Target: flavodoxin-like domain-containing protein from Eubacteriales, sequence MEKTLILYEGKYGHSEKTAKILRDSLPDARCLPAAEAPEGLDDVTNLFLVFGFLAYDTAQVLKPYLKAHQEELKDKFIGVVGVGLAKQALPAFLKIIQEPMGREADGSWFVMGGYRIEQLTPEDKELLEEFWGKRGVPLTDQLHFQEENVRCIAEEIRKKLEL
Starting binder, a nanobody: QVQLQESGGGLVQAGGSLRLSCAASGSIFRIFLMGWYRQAPGKEREFVAGIVSDGPTIYADSVKGRFTISRDNDTVYLQMNSLKPEDTAVYYCAAELLDSRTGEFNLDYWGQGTQVTVSS

In silico complex, binder last:
Amino acid sequence: MEKTLILYEGKYGHSEKTAKILRDSLPDARCLPAAEAPEGLDDVTNLFLVFGFLAYDTAQVLKPYLKAHQEELKDKFIGVVGVGLAKQALPAFLKIIQEPMGREADGSWFVMGGYRIEQLTPEDKELLEEFWGKRGVPLTDQLHFQEENVRCIAEEIRKKLEL
Amino acid sequence: QVQLQESGGGLVQAGGSLRLSCAASGSIFRIFLMGWYRQAPGKEREFVAGIVSDGPTIYADSVKGRFTISRDNDTVYLQMNSLKPEDTAVYYCAAELLDSRTGEFNLDYWGQGTQVTVSS
């Protein structure tokens, strides 16, 4: 009865890793890239949105999908998991995702992510160079993802869903 | 509002070690970046090491492998090993807070500085 769908969106692998750990930790769960999201959500009881953020350039596939499915979202448990470098930015990313949803999420969590400079798109590299450059800080690899943090979040989710 | 107080500077021989401390008070849960900058005579202030809110660390290339930044609650430490005369500078603790109203980050909080002198 409890069908959980986890949609993930990210450029650098940590959103996907997060989604897969959550899938493995929750009963009756599947995960998909946001670009492969199903046309209908009738069979979904719990929806988790796992996405990376880099400045304010985030959730480009998820936003139109959520807007198109607002009516279907009303009866679901909706969780948001933000993947980034600064937990303090999570409220801003919630605002970005909740607007197209037409409702508030029922829970939100933060996962430390990161990137390798060699994997950055030209656009993301420019944004990060400007961001750190204003602070005099060199652009460096940021390799901070910890699977244990995701497992702790999964346990919190299980408790909140009474699983 | 955050206030920053440095300590631990001094005179040391080349190859020696010093440990700097920076105690933060006030709205410490809003700190995004906290770290160390230094300014040598006749030079511009430069980044040394920083720690992002939940623990990621960043180092300037010139100190990588010799300096270690760490945080214990409201205090940030800079362990400086294998010191060189080129490390002689005034070391400043700095902090950047997220403005919860705007989501903007500002590197607005600085300590008064502590002198580190490395003799050859």

Every structure below, and every gain, loss or draw in binding, is a computed estimate; none of it was measured.

### Design 1: Leu107Pro

The starting design was the first current lead. Its Leu107, counting straight along the chain, lay in CDR3, where it only grazed the target's Arg135. The mutation put proline there.

Predicted affinity fell sharply, so the starting design stayed the current lead. The variant's placement on the target was too uncertain for new contacts to be read. Since Leu107 had so little contact to lose, the likelier problem is the loop itself: proline stiffens the backbone and has no backbone NH to offer a hydrogen bond.

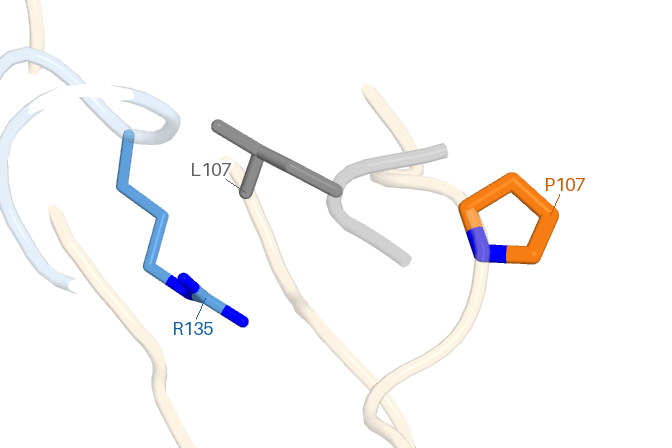
Leu107Pro, with the variant laid onto the earlier design's pose: the old side chain is gray, the new one orange and the target's Arg135 blue. Throughout, dashed lines are the polar contacts of just the one model drawn; the text counts only contacts that most of the models share.

### Design 2: Phe32Gly + Asp54Asn

Two CDR positions changed together. Phe32, in CDR1, rested against the target's Ala86, Phe131 and Trp132, a greasy and largely aromatic patch. Asp54, in CDR2, just reached the target's Lys87 and Met112.

The pair came out behind the current lead in the prediction. No reliable pose emerged, so the new contacts are unknown. Glycine has no side chain with which to cover the aromatic patch, and asparagine gives up the negative charge near Lys87. Either loss could have hurt, and this design cannot separate them.

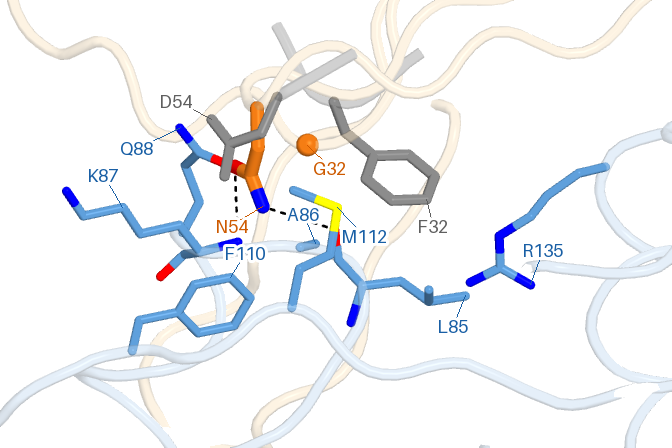
Phe32Gly and Asp54Asn, with the target's Leu85, Ala86, Lys87, Gln88, Phe110, Met112 and Arg135.

### Design 3: Leu33Ile

Leu33, also in CDR1, lay against the target's Arg135. Isoleucine has the same number of carbons and is just as greasy, but it branches right next to the backbone.

The mutation was predicted to be damaging, and the starting design remained the current lead. The model did not settle on a trustworthy pose. With size and greasiness unchanged, the difference in shape is the most plausible cause, which would suggest a close fit around this residue.

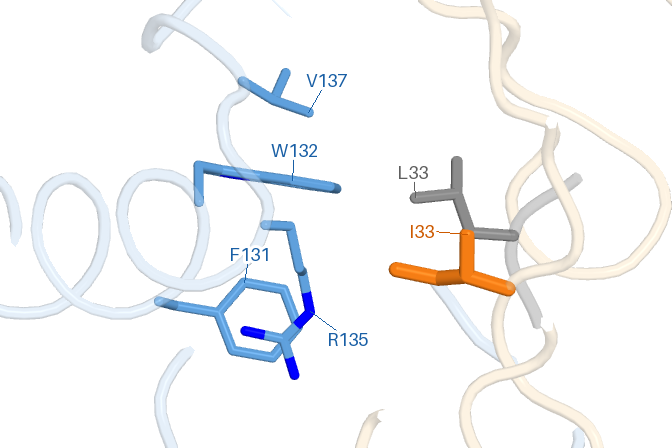
Leu33Ile, with the target's Phe131, Trp132, Arg135 and Val137.

### Design 4: Phe32Leu + Thr57Ala

Phe32 changed again, this time to a residue that is still greasy but not aromatic. Its partners were the target's Ala86, Phe131 and Trp132. Alongside it, Thr57 in CDR2, which only skimmed the target's His144, became alanine.

This design scored far below the current lead. Its pose was too uncertain to show what replaced the old contacts. Leucine cannot offer a flat ring to Phe131 and Trp132, which may explain much of the drop, but the Thr57 change came along with it and its share is unknown.

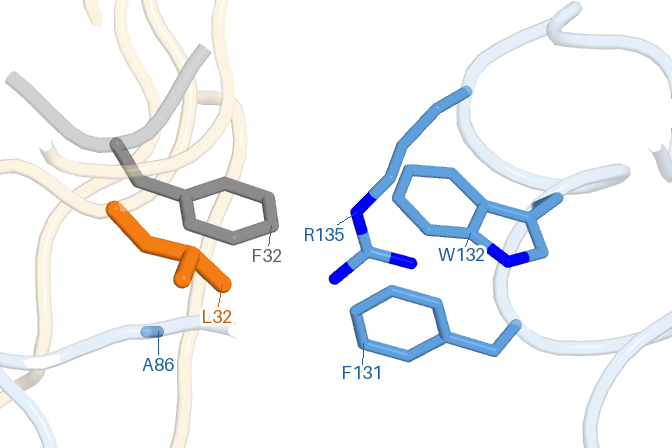
Phe32Leu, with the target's Ala86, Phe131, Trp132 and Arg135.

### Design 5: Ile58Pro

Ile58, near the end of CDR2, was wedged against the target's Trp132 and Val137. Here it became proline, with no other change.

Predicted affinity decreased by a wide margin. The modelled complex gave no dependable contacts for Pro58. Proline is smaller than isoleucine and restricts the backbone, so this stretch of CDR2 probably lost both greasy surface and its preferred shape.

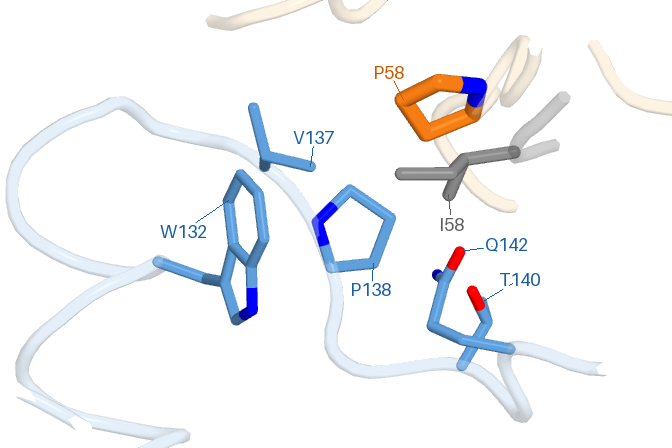
Ile58Pro, with the target's Trp132, Val137, Pro138, Thr140 and Gln142.

### Design 6: Ser53Thr + Phe105Leu

Ser53, in CDR2, made a hydrogen bond to the target's Gln88. Phe105, in CDR3, brushed the target's Phe131 and Arg135. Threonine keeps the hydroxyl and adds a methyl group; leucine keeps the greasiness and drops the ring.

The combination was predicted to be strongly damaging, leaving the starting design in place. Without a credible pose, the contacts do not explain the result. Both mutations are conservative, and the penalty cannot be assigned to either one.

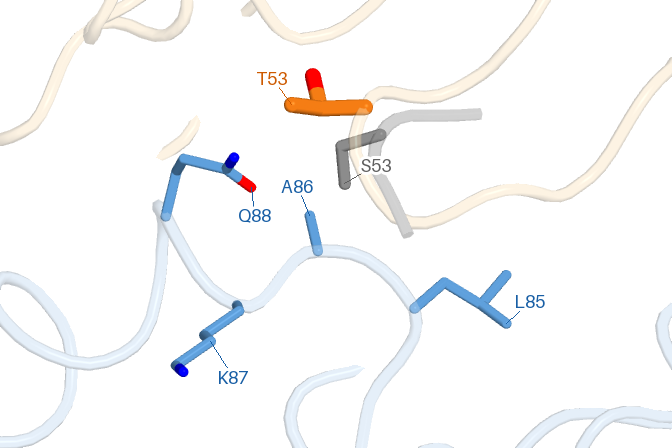
Ser53Thr, with the target's Leu85, Ala86, Lys87 and Gln88.

### Design 7: Pro56Leu + Phe105Ile

Pro56, at the tip of CDR2, sat against the target's Met112 and His144. It became leucine, while Phe105, at the margin of the target's Phe131 and Arg135, became isoleucine.

In the prediction this pair fell behind the current lead. The new side chains could not be placed with any assurance. Leucine is greasy enough for Met112 but much more flexible than proline, so a less well-held loop is one possible reason. The change at Phe105 is another candidate.

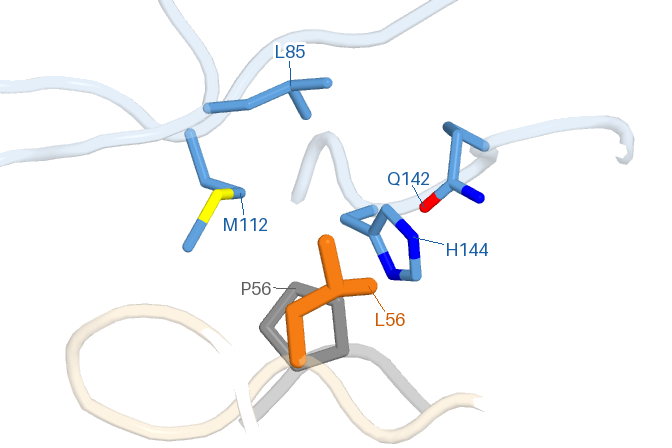
Pro56Leu, with the target's Leu85, Met112, Gln142 and His144.

### Design 8: Leu98Ile

Leu98, in CDR3, hovered at the edge of the target's helical residues Gln88 and Ala89. The mutation to isoleucine moved a branch closer to the backbone without changing size or greasiness.

Predicted affinity increased, and this design became the current lead. Ile98 now lay firmly against Gln88 and Ala89. Elsewhere, the binder's Asp54 formed a salt bridge with the target's Lys87, and Ser100 settled against Pro91 and made a backbone-to-backbone hydrogen bond with Ala92. The likely benefit is a better shape match at position 98, accompanied by closer contact from the neighboring loops.

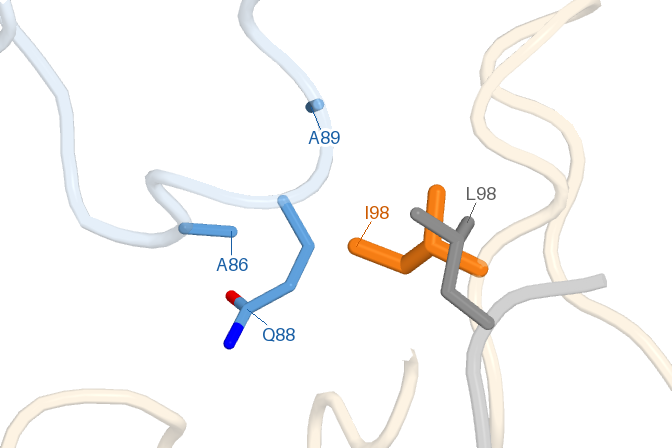
Leu98Ile, with the target's Ala86, Gln88 and Ala89.

### Design 9: Ser53Tyr

Working from the Ile98 design, this mutation replaced the small Ser53, still hydrogen-bonded to the target's Gln88, with a large aromatic residue.

Tyrosine scored below the current lead. Tyr53 did lie against Gln88, but the hydrogen bond was gone, and the binder's Val52 lost its contact with the target's Trp132. The bulk of the new ring probably pushed its neighbor out of place, so a bigger side chain did not mean a better predicted interface.

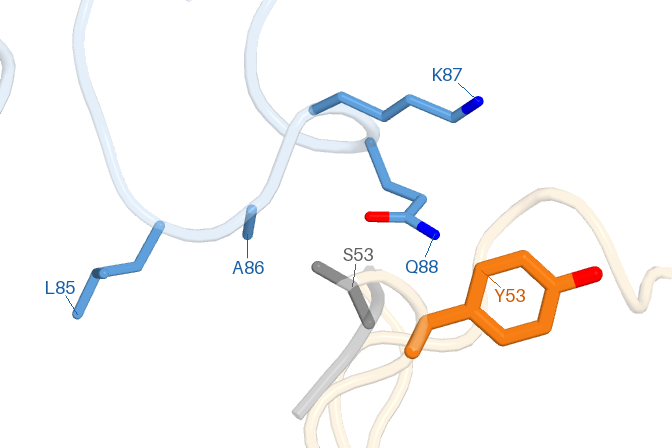
Ser53Tyr, with the target's Leu85, Ala86, Lys87 and Gln88.

### Design 10: Phe29Asn + Ser53Thr

Phe29, in CDR1, barely reached the target's Gln88, the same residue that Ser53 held by a hydrogen bond. Phe29 became asparagine and Ser53 became threonine.

The two together were predicted to weaken binding. Asn29 stayed at the fringe of Gln88, much as phenylalanine had. Thr53 turned to other partners: its side chain hydrogen-bonded to the backbone of the target's Leu85 and leaned on Lys87. Losing the bond to Gln88 may have cost more than these contacts returned, although a contribution from Asn29 cannot be excluded.

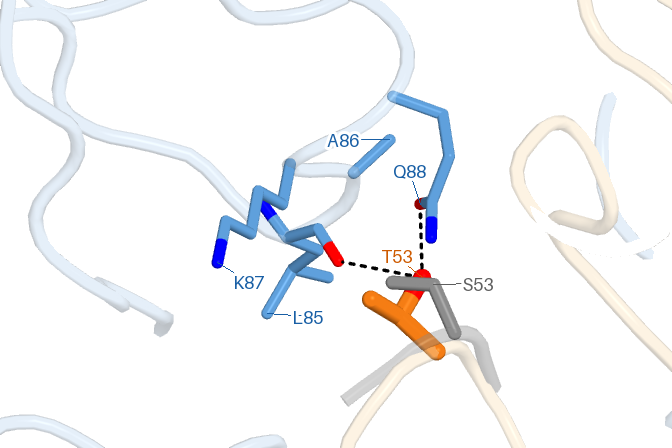
Ser53Thr, with the target's Leu85, Ala86, Lys87 and Gln88.

### Design 11: Phe105Ser

In the current lead, Phe105 of CDR3 rested against the target's Phe131. This mutation, made alone, swapped the ring for a small polar side chain.

It was predicted to be tolerated, with affinity about level, and the current lead was kept. Ser105 no longer reached Phe131 and merely skimmed Arg135. Giving up an aromatic contact at almost no predicted cost suggests that this one, probably at the rim, carried little weight.

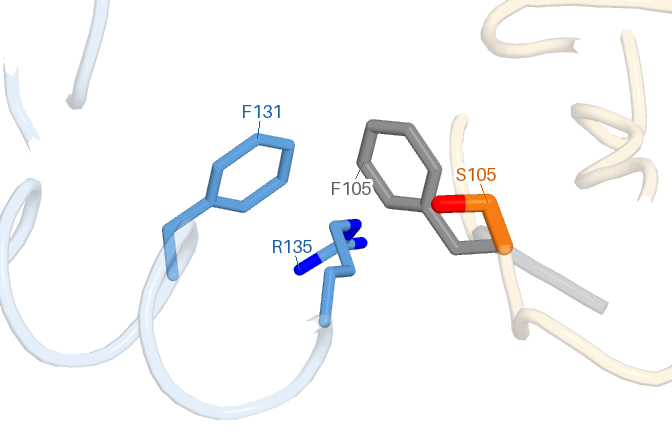
Phe105Ser, with the target's Phe131 and Arg135.

### Design 12: Phe105Tyr

The same Phe105, again touching the target's Phe131, was next changed to tyrosine, which keeps the ring and adds a hydroxyl.

The prediction put this design on a par with the current lead, which again stayed in place. Tyr105 kept the contact with Phe131, and the hydroxyl gained no recorded partner. That would account for a neutral result.

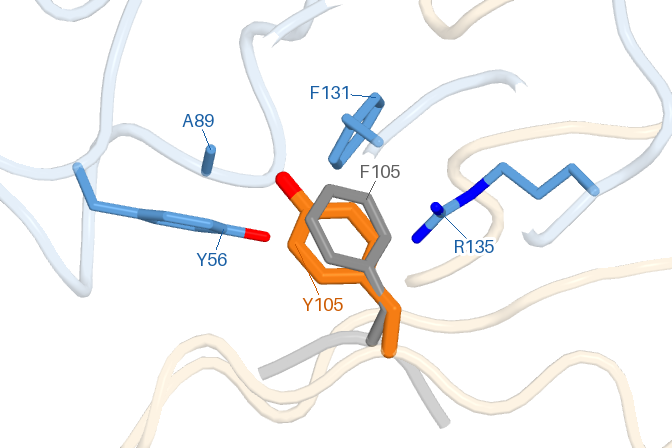
Phe105Tyr, with the target's Tyr56, Ala89, Phe131 and Arg135.

### Design 13: Phe32Asn + Arg101Ile

Phe32 still covered the target's Ala86, Phe131 and Trp132. It became asparagine, and Arg101 in CDR3, which lightly touched the target's Ala92 and Lys95, became isoleucine.

Predicted affinity dropped steeply. The pose was too poorly defined to follow either new side chain. A small polar residue is a poor match for an aromatic patch, so Asn32 is a reasonable suspect, but the loss of Arg101 was not tested by itself.

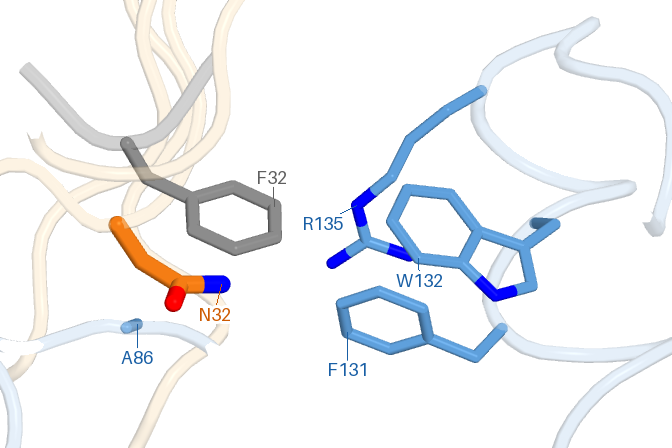
Phe32Asn, with the target's Ala86, Phe131, Trp132 and Arg135.

### Design 14: Ile58Phe + Ile98Leu

In the current lead, Ile58 touched the target's Trp132, Val137 and Pro138, while Ile98 lay against Gln88 and Ala89. The first became phenylalanine; the second went back to the leucine of the starting design.

The double mutant came out behind. Phe58 kept Trp132 and Val137 and exchanged Pro138 for Gln142, and Val52 picked up Ala86. Leu98, however, only grazed Ala92, and both Ser100 contacts, with Pro91 and Ala92, disappeared. The weaker CDR3 contacts offer a likely reason, though Phe58 may have contributed.

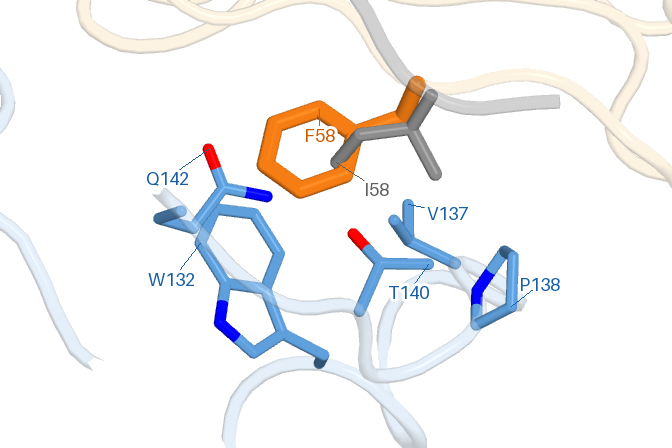
Ile58Phe, with the target's Trp132, Val137, Pro138, Thr140 and Gln142.

### Design 15: Leu33Pro

Leu33, seated against the target's Arg135, was changed to proline as a single mutation.

This was predicted to be disadvantageous. Pro33 had no lasting contact with the target, and the effect spread: Phe47 and Ile58 both lost Pro138, and Ser53 lost its hydrogen bond to Gln88. Proline's smaller, rigid side chain evidently did not replace leucine in the model, and the binder seems to have shifted as a result.

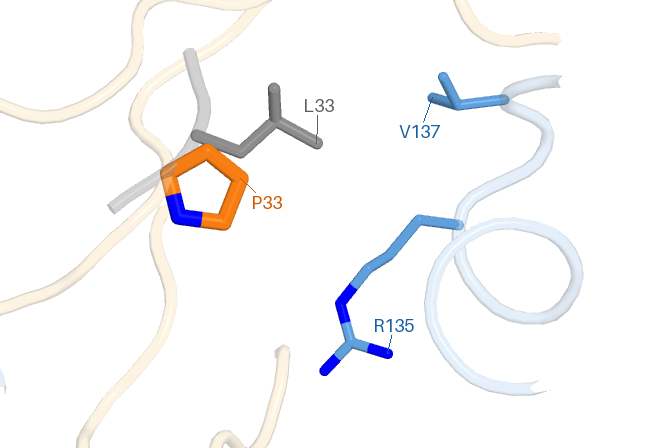
Leu33Pro, with the target's Arg135 and Val137.

### Design 16: Phe29Ser + Ser53Gly

Phe29 lay at the outskirts of the target's Gln88, and Ser53 hydrogen-bonded to that same residue. Serine replaced the first and glycine the second, removing a ring and a hydroxyl.

The pair scored above the current lead and took its place. Ser29 still just met Gln88, and Gly53 only skimmed Ala86 and Gln88. Around them, Asp54 gained a hydrogen bond to Gln88 and Val52 moved against Leu85, while the Ser100 backbone bond to Ala92 was lost. Asp54 may have made up for the missing serine hydroxyl, but the two mutations cannot be credited separately.

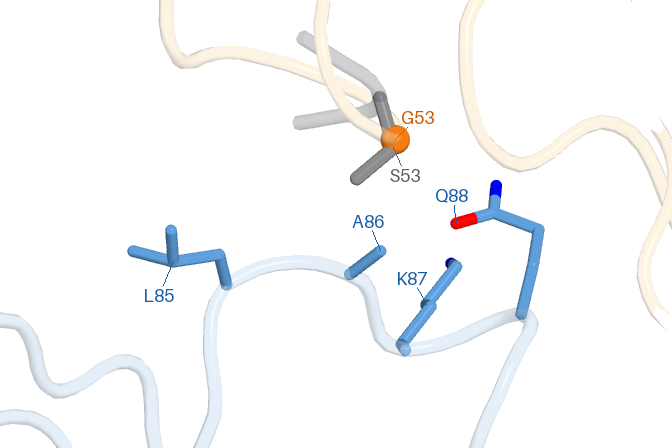
Ser53Gly, with the target's Leu85, Ala86, Lys87 and Gln88.

### Design 17: Tyr59Ala + Asp99Tyr

Tyr59, at the end of CDR2, came close to the target's Pro138 without settling on it. Asp99, in CDR3, had no steady contact with the target. They became alanine and tyrosine.

Predicted affinity decreased, and the current lead held. Ala59 stayed just as marginal to Pro138, and Tyr99 found no lasting partner. The contacts do not explain the loss.

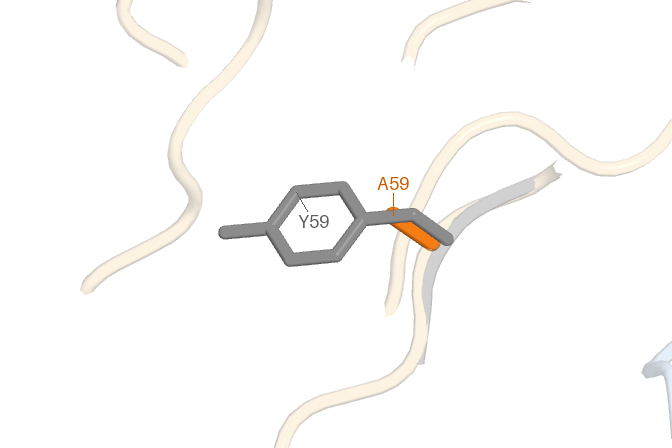
Tyr59Ala, where no target residue is close enough to be drawn.

### The final design

The best design overall was the one from the sixteenth round, carrying Phe29Ser, Ser53Gly and Leu98Ile. Its predicted affinity was far above that of the starting design, although its interface was modelled with only moderate confidence.

Final binder: QVQLQESGGGLVQAGGSLRLSCAASGSISRIFLMGWYRQAPGKEREFVAGIVGDGPTIYADSVKGRFTISRDNDTVYLQMNSLKPEDTAVYYCAAELIDSRTGEFNLDYWGQGTQVTVSS

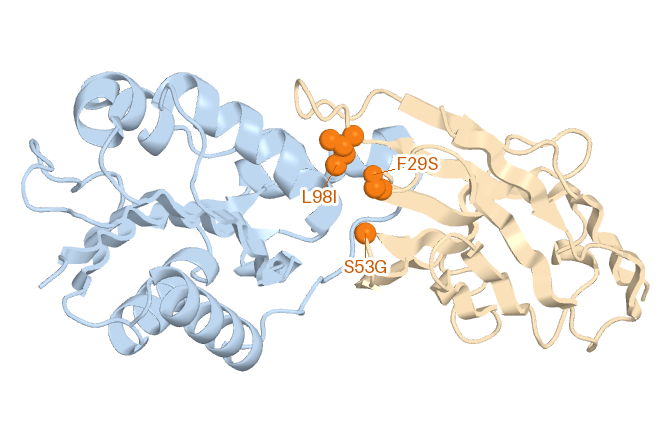
The whole final complex, with the target pale blue, the binder pale orange and the side chains that differ from the start shown as orange spheres.

### What this target wants from a binder

The predictions favor a greasy core flanked by charge. At position 32, phenylalanine suits the target's Ala86, Phe131 and Trp132; glycine, leucine and asparagine all lost there, though always with a second mutation. Position 33 favors leucine against Arg135, since isoleucine and proline each failed alone. Ile58 suits Trp132, Val137 and Pro138: proline was clearly unfavorable, while phenylalanine was tested only in a pair. At position 98, isoleucine is preferred to leucine beside Gln88 and Ala89.

Charge matters at the edges. Glu96 forms a salt bridge with the target's Arg135 and was never varied. An acidic residue at 54 can pair with Lys87 and bond to Gln88, although its one replacement came with the loss of Phe32.

Position 53 seems to want something small. Tyrosine was unfavorable alone, threonine lost in two pairs, and glycine appeared in a winning one. Position 105 is permissive, accepting serine or tyrosine at little predicted cost. Above all, the predictions advise against proline at 33, 58 and 107, and against bulk at 53.